The target is an HTH cro/C1-type domain-containing protein from Aureimonas, and the sequence used here may be just one domain of it. The starting design is a 68-residue minibinder with a short strand near its N-terminus followed by four helices. The modelling cannot place it on the target with any certainty, so it begins without a dependable set of contacts.

Target sequence: MIGVAMSAFGKRLRDLRKRAGLGQAEVALRLGVSTAHLYALECDRSPATVATLQGLVAVIPMTPTERAELTDAWSTENRRFRVDIEDAASRRVVARLVVGLGDLTDDDLTAISDVLDRRAA

Starting design: NEIELTAKELFNLLGISEEEMEKIWAKADNPGTPVGKEFEALFDKLDDDEISEEEFFKKMIEAHKKYQ

A model of the two together, with the target as the first chain:
């Protein structure tokens, strides 16, 4: 039997899309990408950019827990990424986080995650 | 899992050139056409686990040739 090796991110994405009752062509259209590109994100281990991840979260209905799980799966495969941050206040916060990453304790990371999860609810 | 392939590799195994593969995917982006509607039905069957990935691509190729 010939099969496809799906990543944790790809499996989660497919499951969320199916649960929302959305076909691949519909999600691709909403996201502004080809159907081939969406299939590759789910099944061919194609890396998702931050913009693509943000778009997926915006166009597929999901709970805050599901959003966090998809983002976590994405993070295990994407150690380096680029973000465009237009809002100046947001840029300042992200820049401080980046500079201070090595100083954060596990408790600090949990507190930050809790804030983000509350906003997604 | 006996063999794990990308979509491109599976098309190649099934005898479809990269150029023809691009034509198939372009038709998949047009769900309003007769072949696009057949592709939508195949995606639905794949989502419902009614067909395998290999059978899915074989049927996409069949539909593509039918509407050339």
């Amino acid at each position: 039997m010939i099969g496809v090796a799906m990543s944790a991110f790809g499996k989660r994405l497919r499951d969320l899309r199916k649960r929302a009752g959305l076909g691949q062509a519909e999600v691709a259209l909403r996201l502004g990408v080809s159907t081939a590109h969406l299939y590759a994100l789910e099944c061919d281990r194609s890396p998702a950019t931050v913009a693509t991840l943000q778009g997926l979260v915006a166009v597929i209905p999901m709970t805050p827990t599901e959003r966090a799980e998809l983002t976590d799966a994405w993070s295990t495969e994407n150690r380096r990424f680029r973000v465009d941050i237009e809002d100046a206040a947001s840029r300042r916060v992200v820049a401080r986080l980046v500079v201070g990453l090595g100083d954060l304790t596990d408790d600090d990371l949990t507190a930050i995650s809790d804030v983000l999860d509350r906003r997604a609810a | 899992n006996e063999i794990e392939l990308t979509a491109k590799e599976l098309f190649n195994l099934l005898g479809i050139s990269e150029e023809e593969m691009e034509k198939i995917w372009a038709k998949a982006d047009n769900p309003g056409t007769p072949v696009g509607k057949e592709f939508e039905a195949l995606f639905d069957k794949l989502d419902d686990d009614e067909i395998s990935e290999e059978e899915f691509f074989k049927k996409m190729i069949e539909a593509h040739k039918k509407y050339q």

All structures and binding effects described here are computed, and only experiments could confirm them. Each variant is made from the best design so far and compared with it.

## Variant 1: Leu10 to Met and Phe43 to Glu

Substituting Leu10 to Met in the binder's first helix and Phe43 to Glu in its third makes the modelled interaction weaker. The binder's position is uncertain both before and after, so no contact explains the loss. Methionine preserves the hydrophobic character of leucine, whereas glutamate puts a charge in place of an aromatic ring. The latter is the bigger chemical change, but this variant cannot separate their effects. Neither is kept.

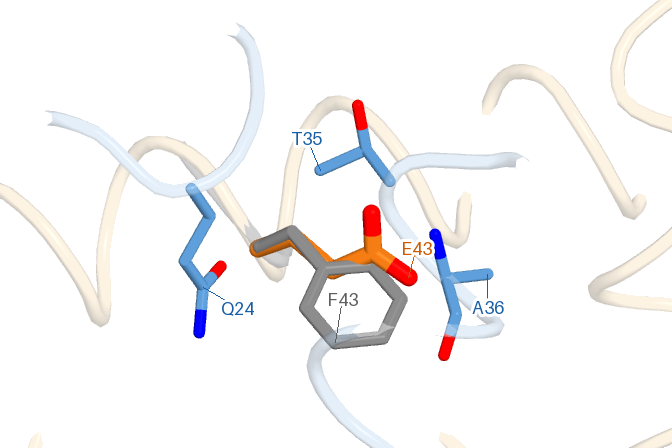
Phe43 to Glu near target Gln24, Thr35 and Ala36, with the old binder laid onto the new pose, the old side chain in gray, the new one in orange and target residues in blue. These views use one predicted model apiece and draw its polar contacts as dashes; only those that persist from model to model count as bonds in the text.

## Variant 2: Glu2 to Leu

With Glu2 to Leu, in the loop at the binder's N-terminus, the modelled interaction stays about the same. The glutamate had no reliable placement, while the leucine rests against target Met1 and Ile2. A nonpolar side chain is a reasonable match for those hydrophobic neighbours, yet the contact brings no clear gain. The starting design remains the best design so far.

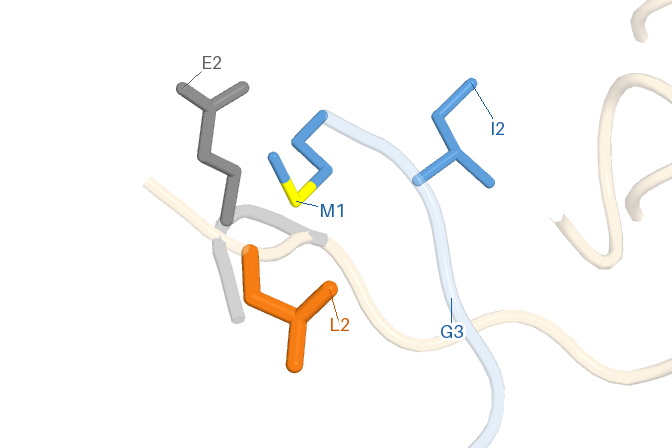
Glu2 to Leu, shown with target Met1, Ile2 and Gly3.

## Variant 3: Phe43 to Lys

The substitution Phe43 to Lys, in the third helix, weakens the modelled interaction. The binder still finds no trustworthy position on the target. Both charges have now been tried here, and this time the substitution stands alone. A plausible inference is that position 43 prefers a nonpolar side chain, whether for meeting the target or for supporting the binder's own fold. Phe43 stays.

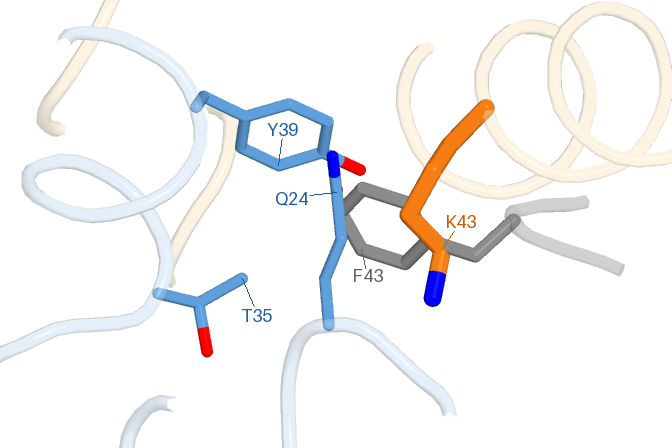
Phe43 to Lys, with target Gln24, Thr35 and Tyr39 drawn.

## Variant 4: Glu40 to Asp

Changing Glu40 to Asp, also in the third helix, leaves the modelled interaction essentially unchanged. Aspartate keeps the negative charge on a side chain that is one carbon shorter. It makes no consistent contact with the target, and the glutamate had no established partner to lose. The substitution is not carried forward.

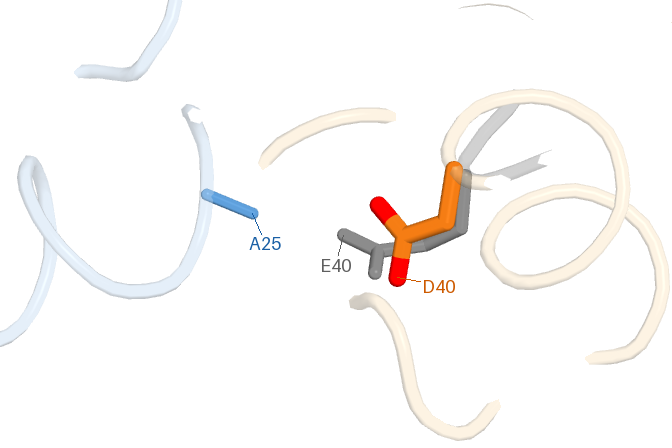
Glu40 to Asp and target Ala25.

## Variant 5: Phe43 to Met

Phe43 to Met makes little difference to the strength of the modelled interaction. Where the phenylalanine could not be reliably located, the methionine lies against target Gln24 and Tyr39, both in helices. Its long, flexible, uncharged side chain suits the surface of a tyrosine ring, which may be why it is tolerated when lysine is not. It offers no advantage, however, and the starting design stands.

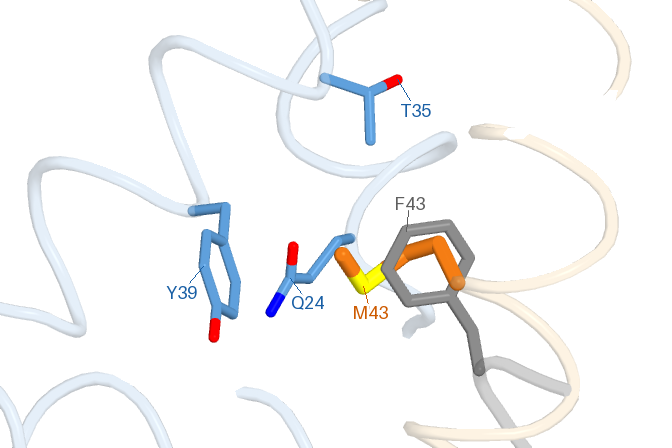
Phe43 to Met beside target Gln24, Thr35 and Tyr39.

## Variant 6: Glu4 to Pro and Ala28 to Gly

When Glu4 to Pro in the binder's strand is combined with Ala28 to Gly in its second helix, the modelled interaction gets weaker. Neither design settles on the target, so any explanation rests on general chemistry. Proline lacks the backbone NH and restricts the conformations a strand can adopt, while glycine tends to destabilize a helix. Either could be responsible, and both are dropped.

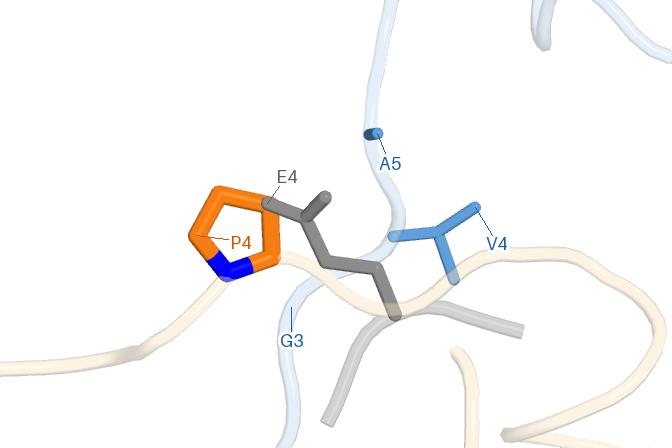
Glu4 to Pro, shown with target Gly3, Val4 and Ala5.

## Variant 7: Leu13 to Phe

The modelled interaction holds roughly level with Leu13 to Phe in the first helix. The new ring touches target Ile2, whereas the leucine had no dependable contact. As with leucine at binder position 2, adding hydrophobic surface beside the target's N-terminus is tolerated without being rewarded. Leu13 is retained.

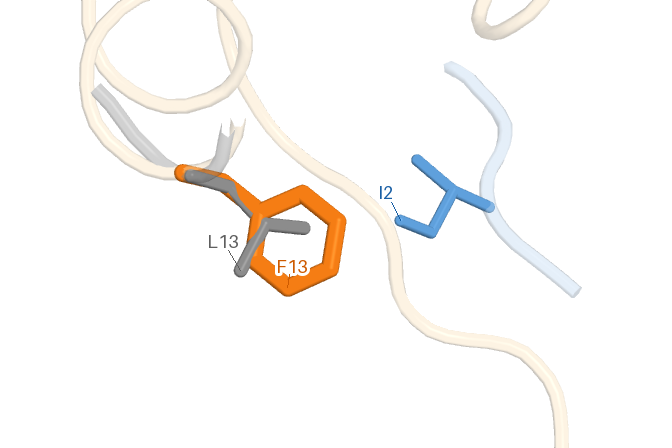
Leu13 to Phe next to target Ile2.

## Variant 8: Glu40 to Leu

Substituting Glu40 to Leu has no appreciable effect on the modelled interaction. Starting from an unplaced glutamate, the position gains only a glancing contact with target Ala25. Neither shortening the acid nor removing its charge has mattered, which suggests that position 40 contributes little in the starting design. That design is still the best so far.

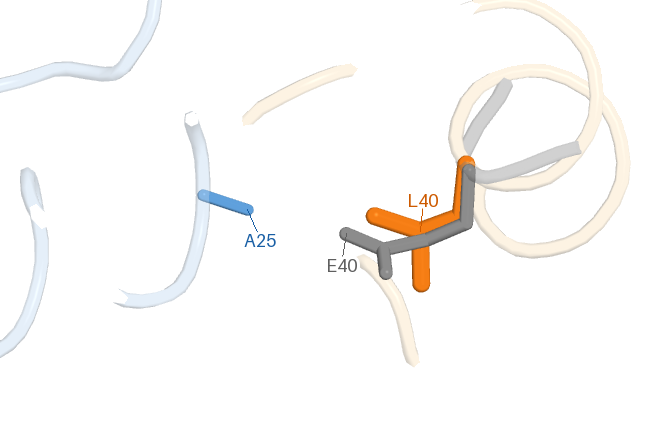
Glu40 to Leu, with target Ala25 drawn.

## Variant 9: Phe43 to Leu and Asp49 to Leu

Together, Phe43 to Leu in the third helix and Asp49 to Leu in the loop that follows it give a weaker modelled interaction. The binder's placement remains unresolved. Leucine at 43 is nonpolar like the tolerated methionine, but its branched shape may fit less well. Alternatively, the loop may suffer from exchanging a water-friendly aspartate for a hydrophobic group. The cause cannot be assigned, and neither substitution is kept.

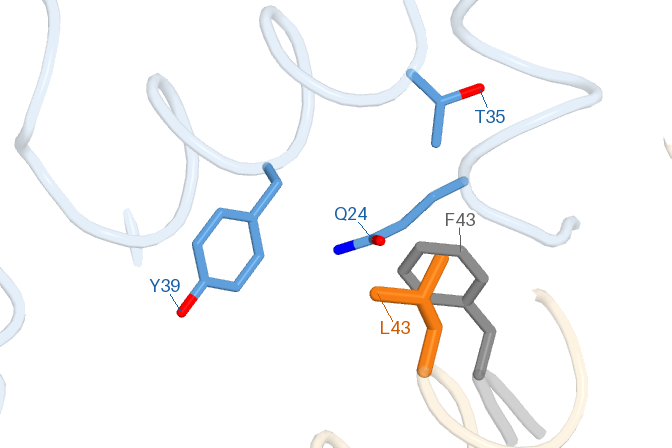
Phe43 to Leu near target Gln24, Thr35 and Tyr39.

## Variant 10: Asp47 to Met

With Asp47 to Met, at the end of the third helix, the modelled interaction gets weaker. There are no reliable contacts to compare for either residue. Methionine gives up both the charge and the hydrogen-bonding ability of the carboxylate, so the result suggests that one of those properties is useful here. The aspartate stays.

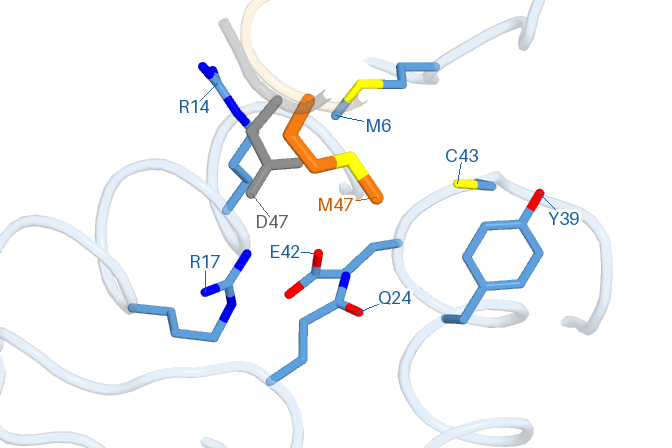
Asp47 to Met, with the old binder laid onto the new pose and target Met6, Arg14, Arg17, Gln24, Tyr39, Glu42 and Cys43 drawn.

## Variant 11: Asp29 to His

Asp29 to His, in the second helix, makes the modelled interaction much stronger. The aspartate had no assured place on the target. The histidine forms a hydrogen bond to target Ser34, in a loop, and nestles against Ala36 and His37 in the adjoining helix. Its ring offers both polar nitrogens and a flat surface, which probably suits this mixed patch better than a small carboxylate does.

The rest of the binder now has a defined position too. Its Leu5 pairs with the backbone of the target's N-terminal segment, and its Asp47 reaches target Arg17 and Lys18. This variant becomes the best design so far.

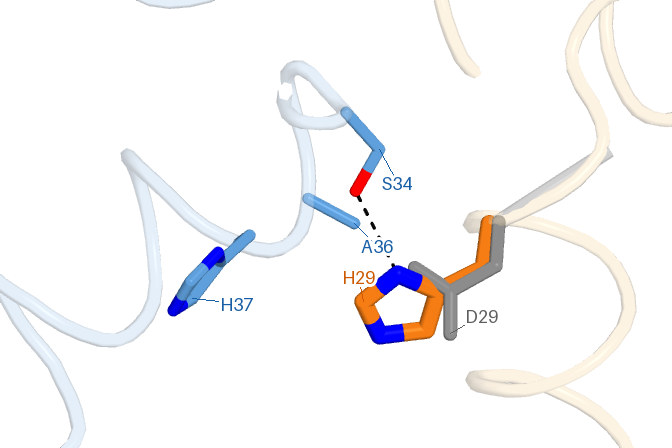
Asp29 to His beside target Ser34, Ala36 and His37, with the old binder laid onto the new pose.

## Variant 12: Leu5 to Ala and Asp47 to Phe

The modelled interaction becomes far weaker with Leu5 to Ala in the strand and Asp47 to Phe in the third helix. Leu5 lay against target Ile2 and made backbone-to-backbone hydrogen bonds with Gly3 and Ala5. Asp47 formed salt bridges with target Arg17 and Lys18, hydrogen-bonded to Lys18 through its own backbone, and both touched Gln24 and hydrogen-bonded to that residue's backbone.

After the substitutions, the binder can no longer be placed reliably. Alanine could still pair through its backbone but offers Ile2 much less surface, and phenylalanine cannot form a salt bridge. The share of the loss due to each is unknown, and both are discarded.

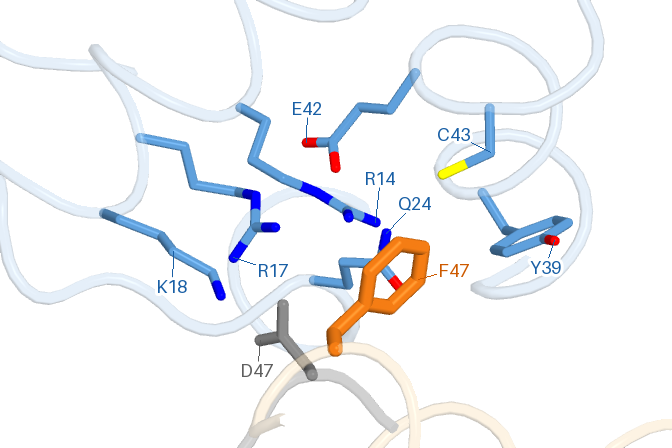
Asp47 to Phe, with the variant laid onto the earlier design's pose and target Arg14, Arg17, Lys18, Gln24, Tyr39, Glu42 and Cys43 drawn.

## Variant 13: Asp47 to Leu

On its own, Asp47 to Leu sharply weakens the modelled interaction. The aspartate's links to target Arg17, Lys18 and Gln24 give way to an uncertain pose for the whole binder. Leucine has a similar branched shape but can neither balance a positive charge nor accept a hydrogen bond with its side chain. Every variant with a hydrophobic residue here has lost ground, so the carboxylate is probably what this basic patch needs. The His29 design remains the best so far.

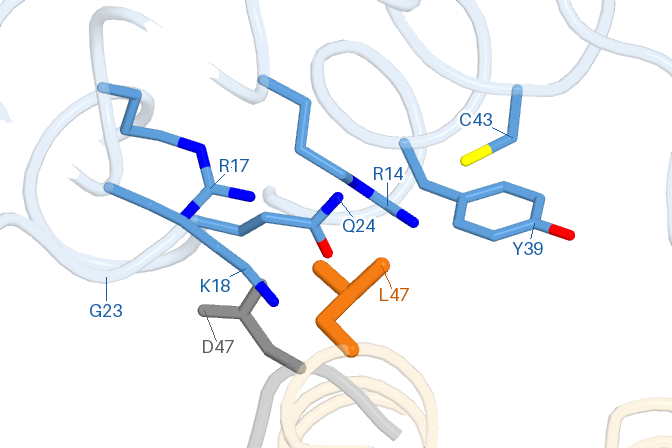
Asp47 to Leu, with the variant laid onto the earlier design's pose and target Arg14, Arg17, Lys18, Gly23, Gln24, Tyr39 and Cys43 drawn.

## Variant 14: Glu40 to Thr and Phe56 to Tyr

Pairing Glu40 to Thr in the third helix with Phe56 to Tyr in the fourth leaves the modelled interaction much weaker. Glu40 had a hydrogen bond to target Thr35, Phe56 just grazed target Tyr39, and the variant has no dependable pose. Threonine may be too short for that bond and is less suited to a helix, while tyrosine's hydroxyl may be hard to accommodate. Position 40 tolerated substitution earlier, but that was before His29 defined the pose, so either change could be the cause. Neither is kept.

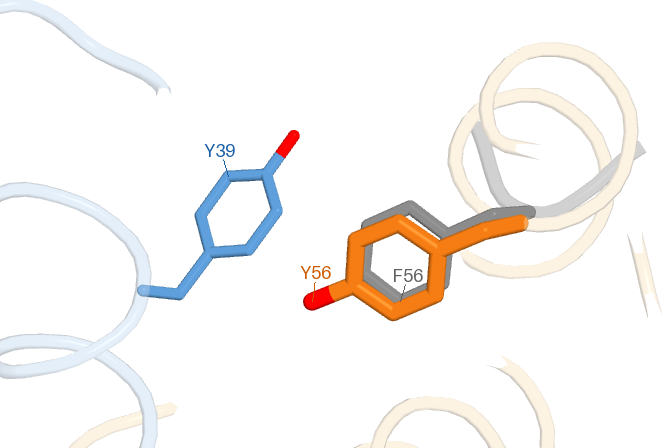
Phe56 to Tyr near target Tyr39, with the variant laid onto the earlier design's pose.

## Variant 15: Glu2 to Trp and Trp25 to Ile

A large drop in the strength of the modelled interaction follows Glu2 to Trp in the N-terminal loop and Trp25 to Ile in the second helix. Beforehand, Glu2 only brushed target Met1, while Trp25 leaned on target Tyr39. Afterwards, the binder's position is in doubt. Losing the broad indole ring at 25 is a plausible cause, especially as position 2 accepted leucine earlier, but a bulky tryptophan there has not been tested alone. Both substitutions are set aside.

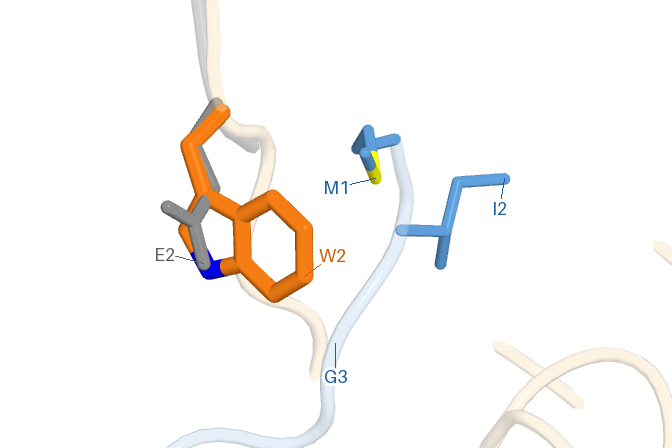
Glu2 to Trp, shown with target Met1, Ile2 and Gly3.

## Variant 16: Phe39 to Leu

With Phe39 to Leu in the binder's third helix, the modelled interaction gets far weaker. Neither side chain makes lasting contact with the target. New contacts even appear elsewhere, with binder Trp25 meeting target Ala36, Ser52 meeting Met1 and Glu54 meeting Ile2. These do not explain the loss. One possibility is that the phenylalanine supports the binder's core, and a smaller residue lets the helices shift. Phe39 is retained.

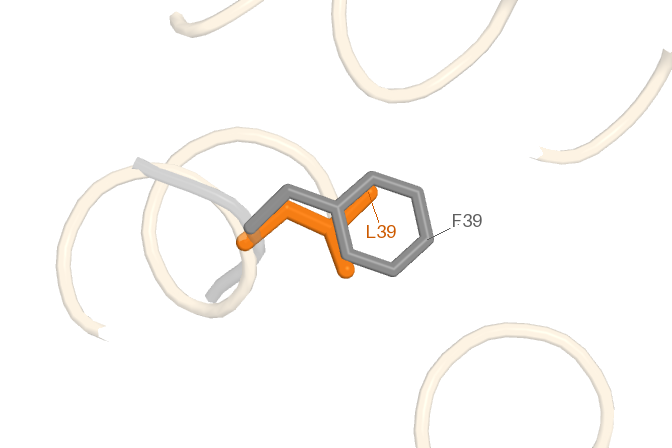
Phe39 to Leu, with no target residue close enough to be drawn.

## Variant 17: Ala7 to Val and Asp44 to Asn

Ala7 to Val in the first helix, along with Asp44 to Asn in the third, makes the modelled interaction stronger. Valine sits against the target's Asp44, as alanine did, and the binder's Asn44 skims target Ala25, as its aspartate did. Elsewhere, binder Trp25 gains a contact with target Ala36, although that also appeared in the much weaker Phe39 to Leu variant.

The contacts therefore give no clear reason for the gain. Valine may fill its space more snugly, or removing a charge from this acidic binder may help, but neither substitution can take the credit alone. Both are carried forward.

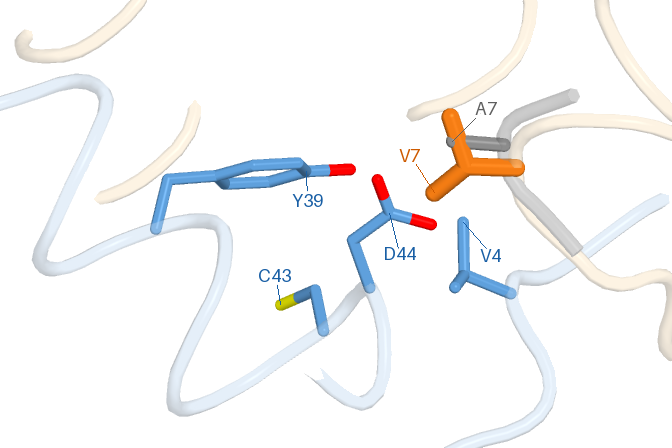
Ala7 to Val, with target Val4, Tyr39, Cys43 and Asp44 drawn.

## The final design and what the target wants

The best design overall carries Ala7 to Val, Asp29 to His and Asp44 to Asn. Its modelled interaction is much stronger than that of the starting design, and its interface is predicted with confidence.

Final design: NEIELTVKELFNLLGISEEEMEKIWAKAHNPGTPVGKEFEALFNKLDDDEISEEEFFKKMIEAHKKYQ

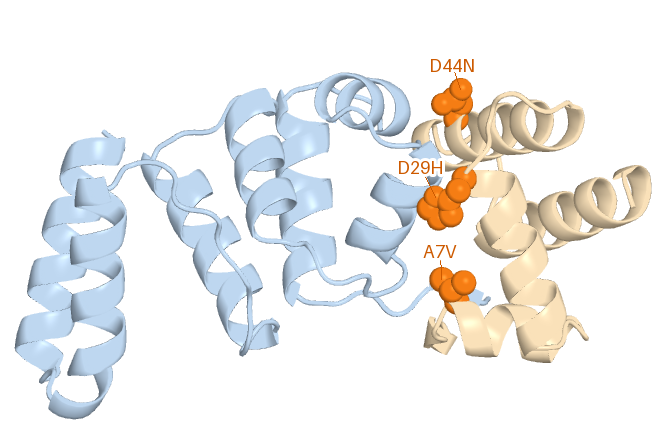
The whole final complex, with the target in pale blue, the binder in pale orange and the side chains that differ from the start as orange spheres.

The predictions favor histidine at binder position 29, where a ring that can hydrogen-bond meets target Ser34, Ala36 and His37. They also favor aspartate at 47, which in the final design forms a salt bridge with target Arg17 and hydrogen bonds with Lys18 and Gln24. These two positions have the clearest support from single substitutions.

Between them, target Ala36 and Tyr39 appear to suit large nonpolar side chains. Binder Trp25 and Phe43 touch both, Leu46 adds to the cover of Tyr39, and Glu40 hydrogen-bonds to nearby target Thr35.

The target's N-terminal segment takes a partner strand with hydrophobic support. Binder Ile3 and Leu5 pair with the backbone of target Met1, Gly3 and Ala5, with Glu4 lying alongside. Binder Leu5 and Leu10 cover target Ile2, while Glu53 and Phe57 meet target Val4, with Glu53 also hydrogen-bonding to its backbone. Val7 and Asn44 in the binder are favored as a pair.

The predictions argue against hydrophobic residues at binder position 47, a charge at 43, and shrinking Phe39 to leucine, even though it lies away from the target. Proline in the strand, glycine in the second helix and smaller residues at 5 or 25 also deserve caution, though each was tested only alongside another substitution.